Side-chain changes in a nanobody against an ACT domain-containing protein

The starting design is a 114-residue nanobody (VHH) modelled against an ACT domain-containing protein from Eubacteriales. Its CDR2 lies mostly across the target's strands, its CDR3 reaches a helix, and its CDR1 meets a loop. All structures and binding effects described here are computed, and none is measured.

Target sequence, which may be one domain of the protein: MAVKQISVFVENQVGKLAEIADYLNEAGVNIRAFAISDTTDFGILRMIVNDPEKAEEVLLENHISVSIIDVMVVSIPDEQGNFAKIMRALADAGQNIEYAYAFLTPEAGFATVIVRVDDPQKGTDALKTAGIRVLEQGEII

Starting nanobody: QVQLVESGGGLVQVGGSLRLSCVVSGSIEFNHPVGWYRQAPGKRREMVADIFFNGYAEYAGSVKGRFTISRDNAKKTSYLQMNNVKPEDTGVYYCRLNYKKSYWGQGTQVTVSS

Predicted complex (target, then binder):
């Protein structure tokens, strides 16, 4: 099952990100990765969590606007050239990468990155053919 | 008392276009994401697109560049413009309003023929 990313609409207000982090922490939801995209008028907080259903529930209960999409989570040994190998494999499969970010605390010896591509199934197939591990939602602890 | 009513489904040829509408009625704020999901026979319901109150949208990768979601907040309506449709776009399309809980429409059938 593809990994779910939680996208949170964040108005430009002091303390809003702290509130969101507090809601998730109080609900026992672990944030494994995040990235913030900021525009002139608002921000989008993107997160990978261990329990996306619980995260959505808690955020909606607190009137936080949330959207959920599928992303790829890629785990590879943290060695020279492996990031380039991922990028090349996706490019050779014709996948446009919209954005990418990393886990806060990956497994020791591994780099774990989130990649948003045009076609996650084609991206997953391409990486598996190149011998690169792609995680499923159940592997996000 | 909240209702979501989809319309605009039907038969469309490969490469063609179709526009779906979803009207939300009832005593509810229309300030949370509204989205479109679809379900093909024998498959799980999947996200197609979501749009936030301010017009920022997210899309499934399989439809990005071909489909456009929009919303008219005054009319409590969301639209899904489907361009360059493919056989894999065939399915029942559901409108979802995600406000404290999920509200769903009845679905509208889209069939892409070659």
């Amino acid at each position: 099952m593809a990994v779910k990313q939680i996208s949170v609409f964040v108005e430009n207000q002091v303390g809003k990100l702290a509130e969101i982090a507090d809601y998730l922490n109080e609900a026992g939801v672990n944030i494994r990765a995040f990235a913030i995209s900021d525009t002139t008028d608002f921000g989008i907080l993107r997160m990978i969590v261990n329990d996306p259903e619980k995260a959505e529930e808690v955020l909606l209960e607190n009137h936080i606007s949330v959207s959920i999409i599928d992303v790829m989570v890629v785990s590879i040994p943290d060695e020279q050239g492996n990031f380039a190998k991922i990028m090349r494999a996706l490019a050779d499969a014709g996948q446009n990468i919209e954005y990418a970010y990393a886990f806060l605390t990956p497994e020791a010896g591994f780099a774990t990155v989130i990649v948003r591509v045009d076609d996650p199934q084609k991206g997953t197939d391409a990486l598996k053919t190149a011998g690169i591990r792609v995680l499923e939602q159940g592997e996000i602890i | 008392q909240v209702q979501l009513v989809e319309s605009g489904g039907g038969l469309v040829q490969v490469g063609g276009s179709l526009r779906l509408s979803c009207v939300v009625s009832g005593s509810i704020e229309f300030n949370h994401p509204v989205g479109w999901y679809r379900q093909a026979p024998g498959k799980r319901r999947e996200m197609v697109a979501d749009i936030f109150f301010n017009g920022y949208a997210e899309y499934a990768g399989s439809v990005k560049g071909r489909f456009t979601i929009s919303r008219d907040n005054a009319k409590k309506t969301s639209y899904l413009q489907m361009n360059n449709v493919k056989p894999e776009d065939t399915g029942v399309y559901y409108c979802r309003l995600n406000y404290k809980k999920s509200y769903w429409g009845q679905g509208t059938q889209v069939t892409v023929s070659s």

Residues are numbered sequentially along each chain, without an antibody numbering scheme. In the binder's CDR2, Phe52, Asn54 and Tyr56 cover target Phe9, Phe42 and Ile44, while Asp50 and Glu58 hydrogen-bond to target serines. Arg96 and Asn98 of CDR3 both meet target Glu56, and His32 and Pro33 of CDR1 rest against target His63 and Ser65, respectively. Each variant is made from and compared with the reference, the best design so far, which at first is the starting design.

1. Problem: In CDR2, binder Tyr56 lies against target Phe42 and Ile44 and hydrogen-bonds to target Arg46. What does Tyr56Leu do?

Solution: Predicted affinity falls, and the reference stands. The variant has no reliable modelled placement, so its contacts are unknown. Leucine is hydrophobic but lacks the ring and hydroxyl, which probably serve this site together.

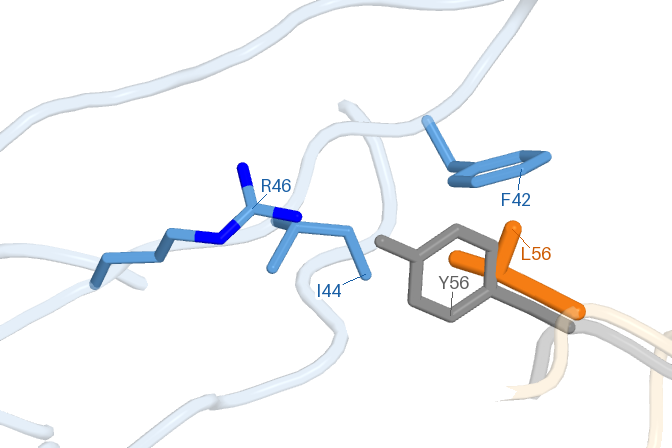
Tyr56Leu is shown with the old side chain in gray, the new one in orange, and target Phe42, Ile44 and Arg46 in blue. Throughout, dashed lines are the polar contacts of just the one model drawn; the text counts only contacts that most of the models share.

2. Problem: Nearby, binder Asn54 touches target Phe9 and Phe42. How does Asn54Ala fare?

Solution: It scores below the reference, so Asn54 stays. Where this variant sits is uncertain, but alanine may be too short to cover the two target rings.

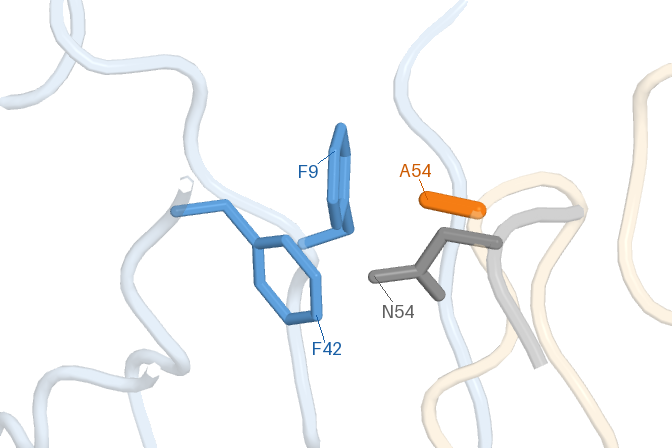
Asn54Ala is shown beside target Phe9 and Phe42.

3. Problem: Binder Phe52, also in CDR2, rests on target Phe9, Ser65 and Ser67. What follows from Phe52Leu?

Solution: Predicted affinity falls sharply, and Phe52 is retained. No dependable arrangement of the complex emerges. A plausible reason is that leucine cannot reproduce the broad, flat contact of an aromatic ring with target Phe9 and its neighbors.

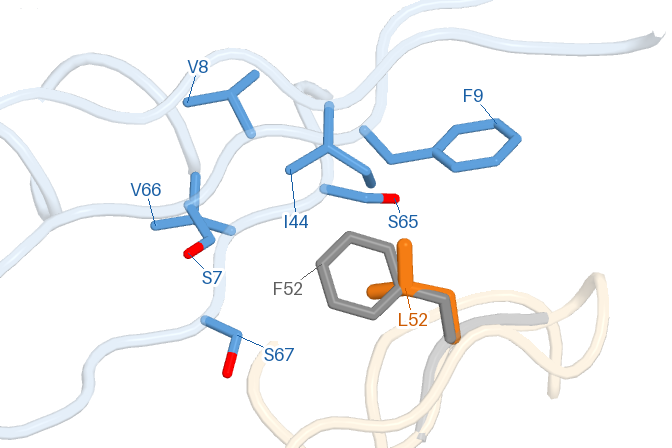
Phe52Leu is laid onto the earlier design's pose, among target residues including Phe9, Ser65 and Ser67.

4. Problem: In CDR3, binder Asn98 hydrogen-bonds to Glu56 and touches Leu60, both on a target helix. What is the effect of Asn98Arg?

Solution: The mutation is computed to be strongly favorable, and this variant becomes the reference. Arg98 forms a salt bridge with target Glu56, keeps the contact with Leu60 and also reaches Val66. Arginine likely suits the site because its charged tip pairs with the acid while its long stem lies along hydrophobic side chains.

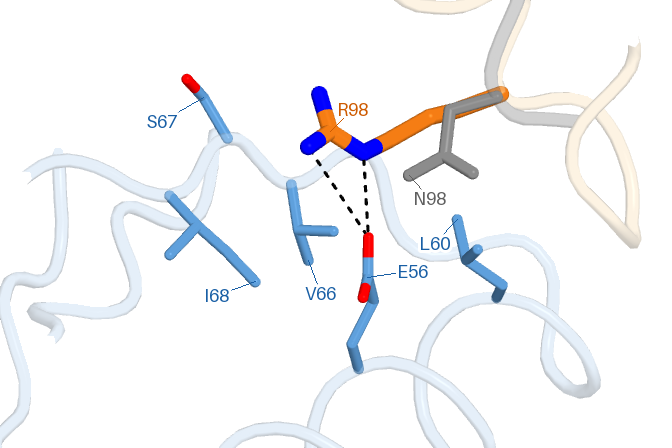
Asn98Arg is shown with target Glu56, Leu60 and Val66.

5. Problem: Binder Glu58 in CDR2 hydrogen-bonds to target Ser7 and Ser67 and touches Ile69. How does Glu58Tyr compare?

Solution: Predicted affinity is lower, so Glu58 remains. Tyrosine contacts all three residues and bonds to Ser7, but no longer to Ser67. Elsewhere, binder Phe52 gains contact with target Ser7 and Ile44, binder Lys64 gains a salt bridge to target Asp118, and binder Asp50 loses its packing against Ser67. The added contacts apparently do not repay the looser hold on that serine.

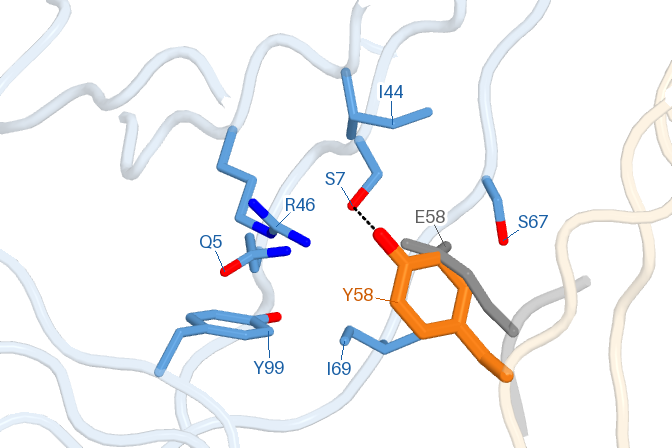
Glu58Tyr is shown near target Ser7, Ser67 and Ile69.

6. Problem: Binder Tyr56 still spans target Phe42, Ile44 and Arg46. What happens with Tyr56Pro?

Solution: This variant scores far below the reference and is set aside. It cannot be placed on the target with confidence. Proline removes the aromatic ring and hydroxyl, and its constrained backbone may also distort CDR2.

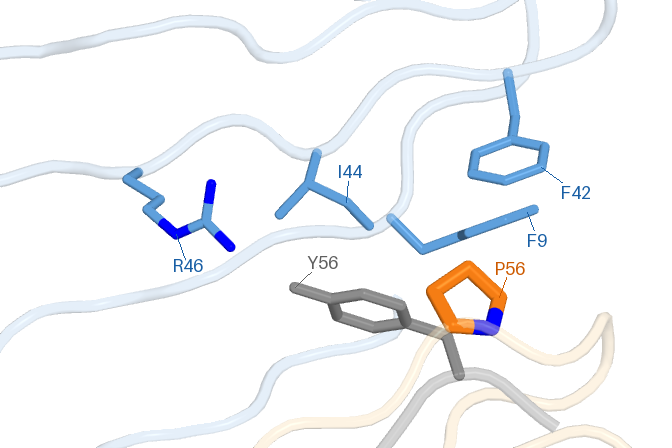
Tyr56Pro is shown with target Phe9, Phe42, Ile44 and Arg46.

7. Problem: Binder Arg98 pairs with target Glu56 and lies along Leu60 and Val66. What does Arg98Tyr bring?

Solution: Predicted affinity falls steeply, and Arg98 stays. Tyrosine touches target Leu60, Val66 and Ser67 but makes no salt bridge. Binder Asp50 and Glu58 lose their hydrogen bonds to target Ser67, and Glu58 leaves target Ile69. New links from binder Glu58 to target Arg46 and from binder Ser102 to target Glu56 seem unable to offset these losses.

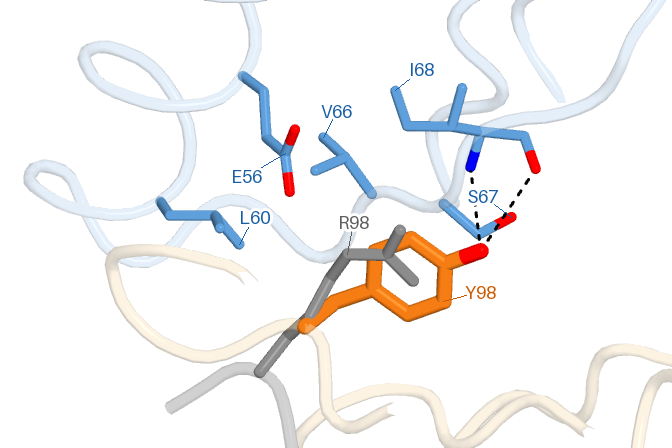
Arg98Tyr is shown beside target Glu56, Leu60, Val66 and Ser67.

8. Problem: In CDR1, binder Pro33 sits against Ser65 in a target loop. How does Pro33Val turn out?

Solution: Predicted affinity rises, and Val33 joins Arg98 in the reference. Valine touches the same serine, while binder Glu58 loses contact with target Ile69, so the contacts do not explain the gain. A better local fit or a less constrained backbone is possible.

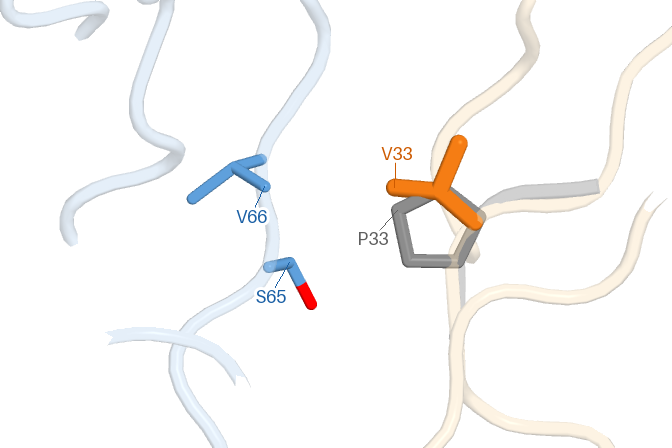
Pro33Val is shown with target Ser65 and Val66.

9. Problem: Binder Val33 now occupies that spot against target Ser65. What comes of Val33Leu?

Solution: The mutation is computed to be strongly unfavorable, so Val33 is kept. Leucine reaches target Val66 as well as Ser65, and binder Arg98 gains a hydrogen bond to the Val66 backbone. However, binder Phe52 loses contact with both target residues, and Arg98 no longer packs against Val66. The larger side chain probably crowds its neighbors.

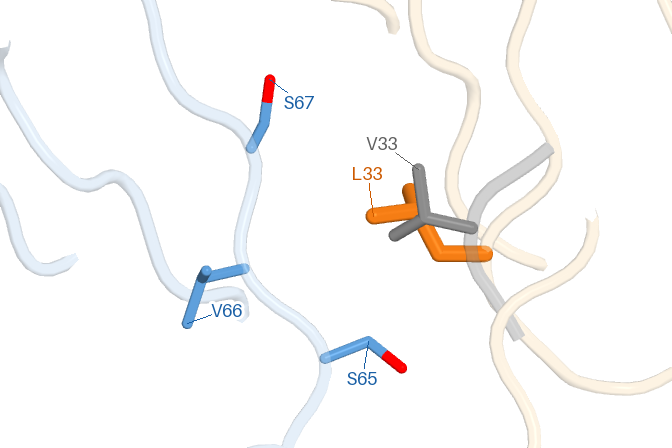
Val33Leu is shown near target Ser65, Val66 and Ser67.

10. Problem: Binder Arg98 combines a salt bridge to target Glu56 with packing against Leu60 and Val66. Where does Arg98Met land?

Solution: It scores far below the reference and is dropped. Methionine keeps both hydrophobic contacts, and a backbone hydrogen bond to target Ser65 appears, but the salt bridge is gone and binder Tyr56 loses target Phe42. Since the packing at position 98 survives, the missing charge is the likelier cause.

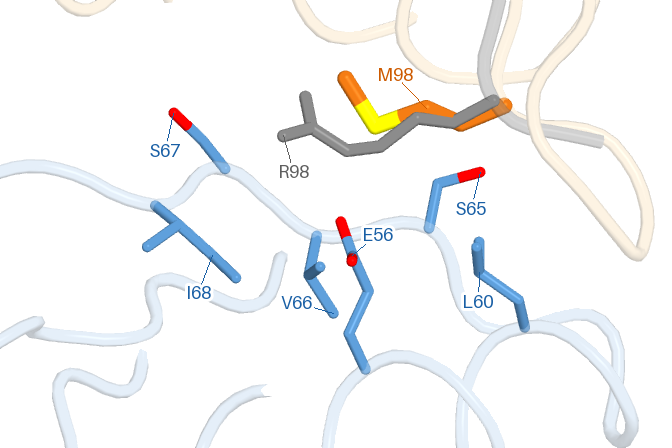
Arg98Met is shown with target Glu56, Leu60, Ser65 and Val66.

11. Problem: In the current reference, binder His32 of CDR1 only grazes target Ser65. What does His32Asp do?

Solution: Predicted affinity is higher, and the new reference carries Asp32, Val33 and Arg98. Aspartate settles against target Ser65 and hydrogen-bonds to it. Its short side chain probably puts an acceptor at a suitable distance, turning a marginal contact into a defined one.

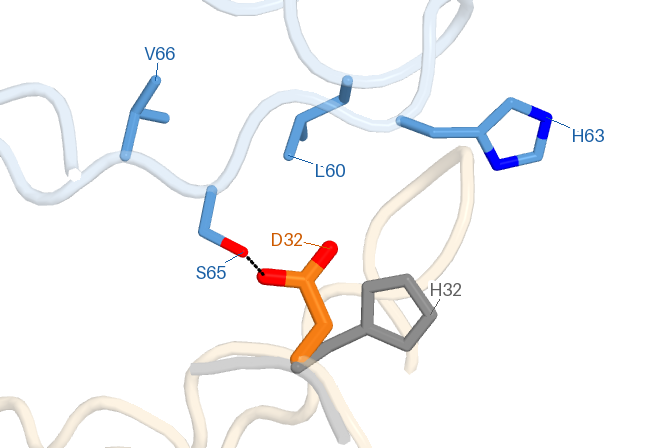
His32Asp is shown beside target His63 and Ser65.

12. Problem: Binder Arg98 now pairs with target Glu56 and touches Leu60. With CDR1 altered, what is the effect of Arg98Asn, a return to the starting residue?

Solution: Predicted affinity is much lower, and the reference is unchanged. Asparagine still touches target Leu60 but makes no steady bond to Glu56, and binder Glu58 loses its hydrogen bond to target Ser67. Arginine's reach and charge appear to matter in this background too.

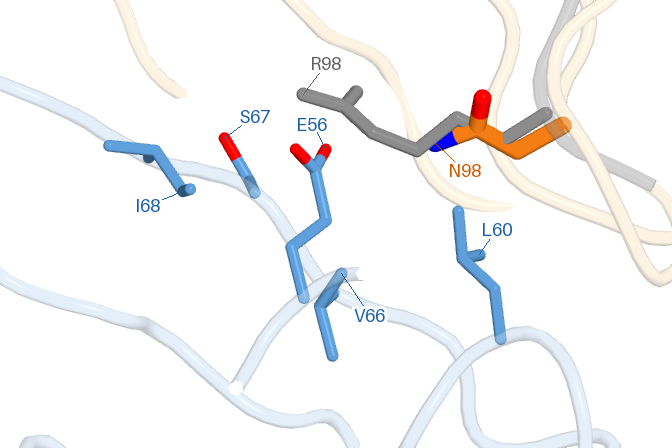
Arg98Asn is shown near target Glu56, Leu60 and Val66.

13. Problem: Binder Tyr56 covers target Phe42 and Ile44 while bonding to Arg46. How does Tyr56Arg fare?

Solution: This mutation is computed to be highly unfavorable and is not kept. Arginine touches both hydrophobic residues, but the bond to target Arg46 disappears, as does the one from binder Glu58 to target Ser67. A positive charge near Arg46 may also be repelled.

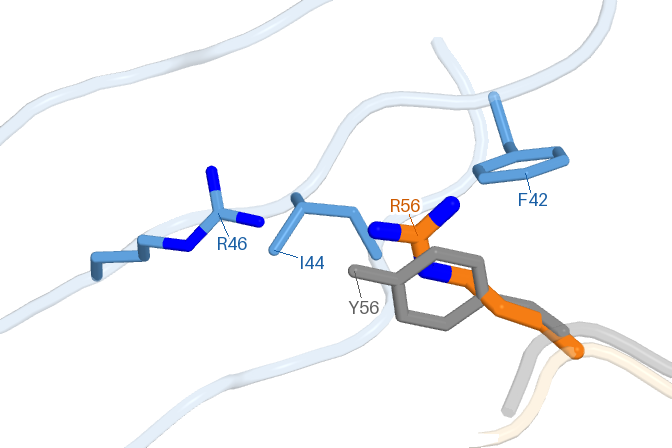
Tyr56Arg is shown with target Phe42, Ile44 and Arg46.

14. Problem: What if Tyr56Glu replaces that same binder tyrosine, with its contacts to target Phe42, Ile44 and Arg46?

Solution: Predicted affinity falls a long way, so Tyr56 stays. The new glutamate touches only target Phe42, and it is binder Glu58 that gains a salt bridge to target Arg46. A complementary charge seems a poor substitute for a ring that covers the hydrophobic patch and positions a hydrogen bond.

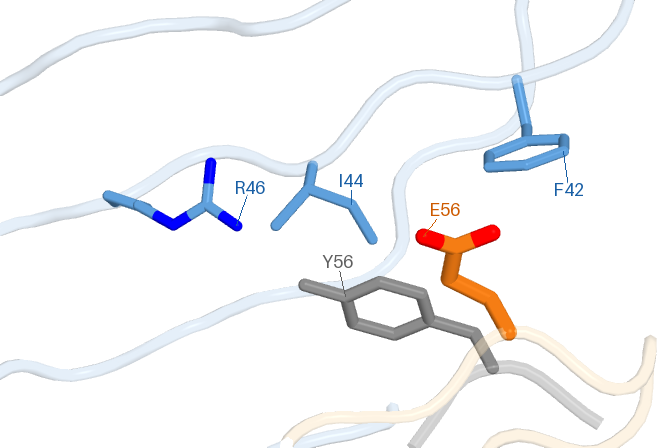
Tyr56Glu is shown beside target Phe42, Ile44 and Arg46.

15. Problem: In CDR3, binder Arg96 makes its own salt bridge to target Glu56. What results from Arg96Tyr?

Solution: The variant scores far below the reference, which keeps Arg96. Tyrosine finds no lasting contact with the target. Binder Ser102 picks up a hydrogen bond to target Glu56, while binder Glu58 loses its bond to target Ser67. This suggests that Arg98 does not make the neighboring salt bridge dispensable.

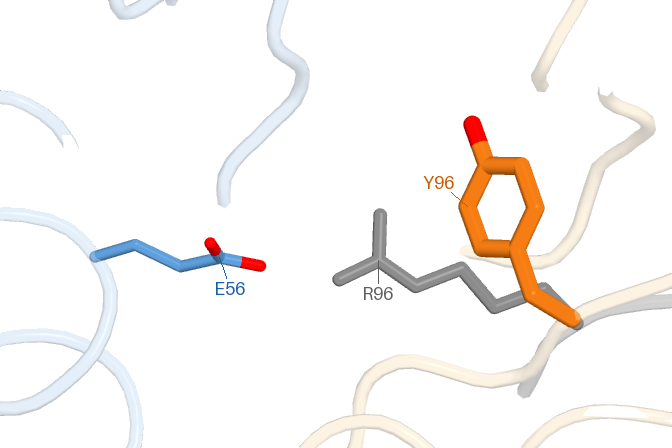
Arg96Tyr is shown with target Glu56.

The best design overall is variant 11, which carries His32Asp, Pro33Val and Asn98Arg. Its predicted affinity is much higher than that of the starting design, and its interface is modelled with confidence.

Final nanobody: QVQLVESGGGLVQVGGSLRLSCVVSGSIEFNDVVGWYRQAPGKRREMVADIFFNGYAEYAGSVKGRFTISRDNAKKTSYLQMNNVKPEDTGVYYCRLRYKKSYWGQGTQVTVSS

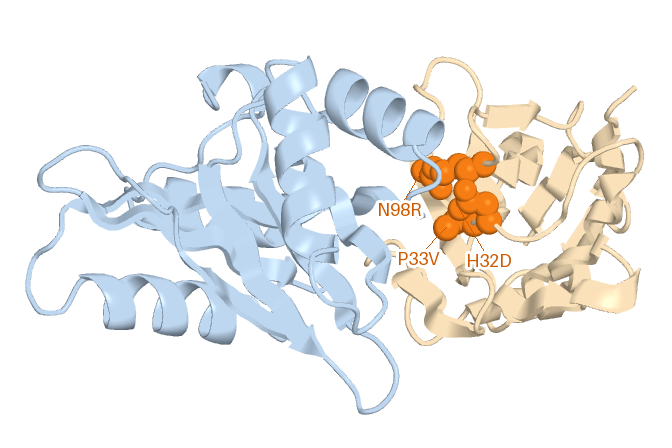
The whole final complex is shown with the target in pale blue, the binder in pale orange, and the side chains changed by His32Asp, Pro33Val and Asn98Arg as orange spheres.

Against this target, the predictions favor arginines at binder positions 96 and 98, both paired with target Glu56, with Arg98 also lying along target Leu60. In CDR2 they favor aromatic rings: Phe52 against target Phe9 and Ser65 through Ser67, and Tyr56 across target Phe42 and Ile44 with a hydrogen bond to Arg46. Acidic binder residues hold the target's serines, with Asp32 at Ser65 and Glu58 at Ser7 and Ser67. Binder Asp50 also bonds to Ser67, though no variant tests it. At binder position 33, compact valine is preferred to proline or leucine.

The predictions argue against uncharged replacements for either arginine, removal of either ring, trimming binder Asn54 to alanine, and extra bulk at position 33. They also give little reason to add contacts at the expense of Phe52's packing or the hydrogen bonds to target Ser67.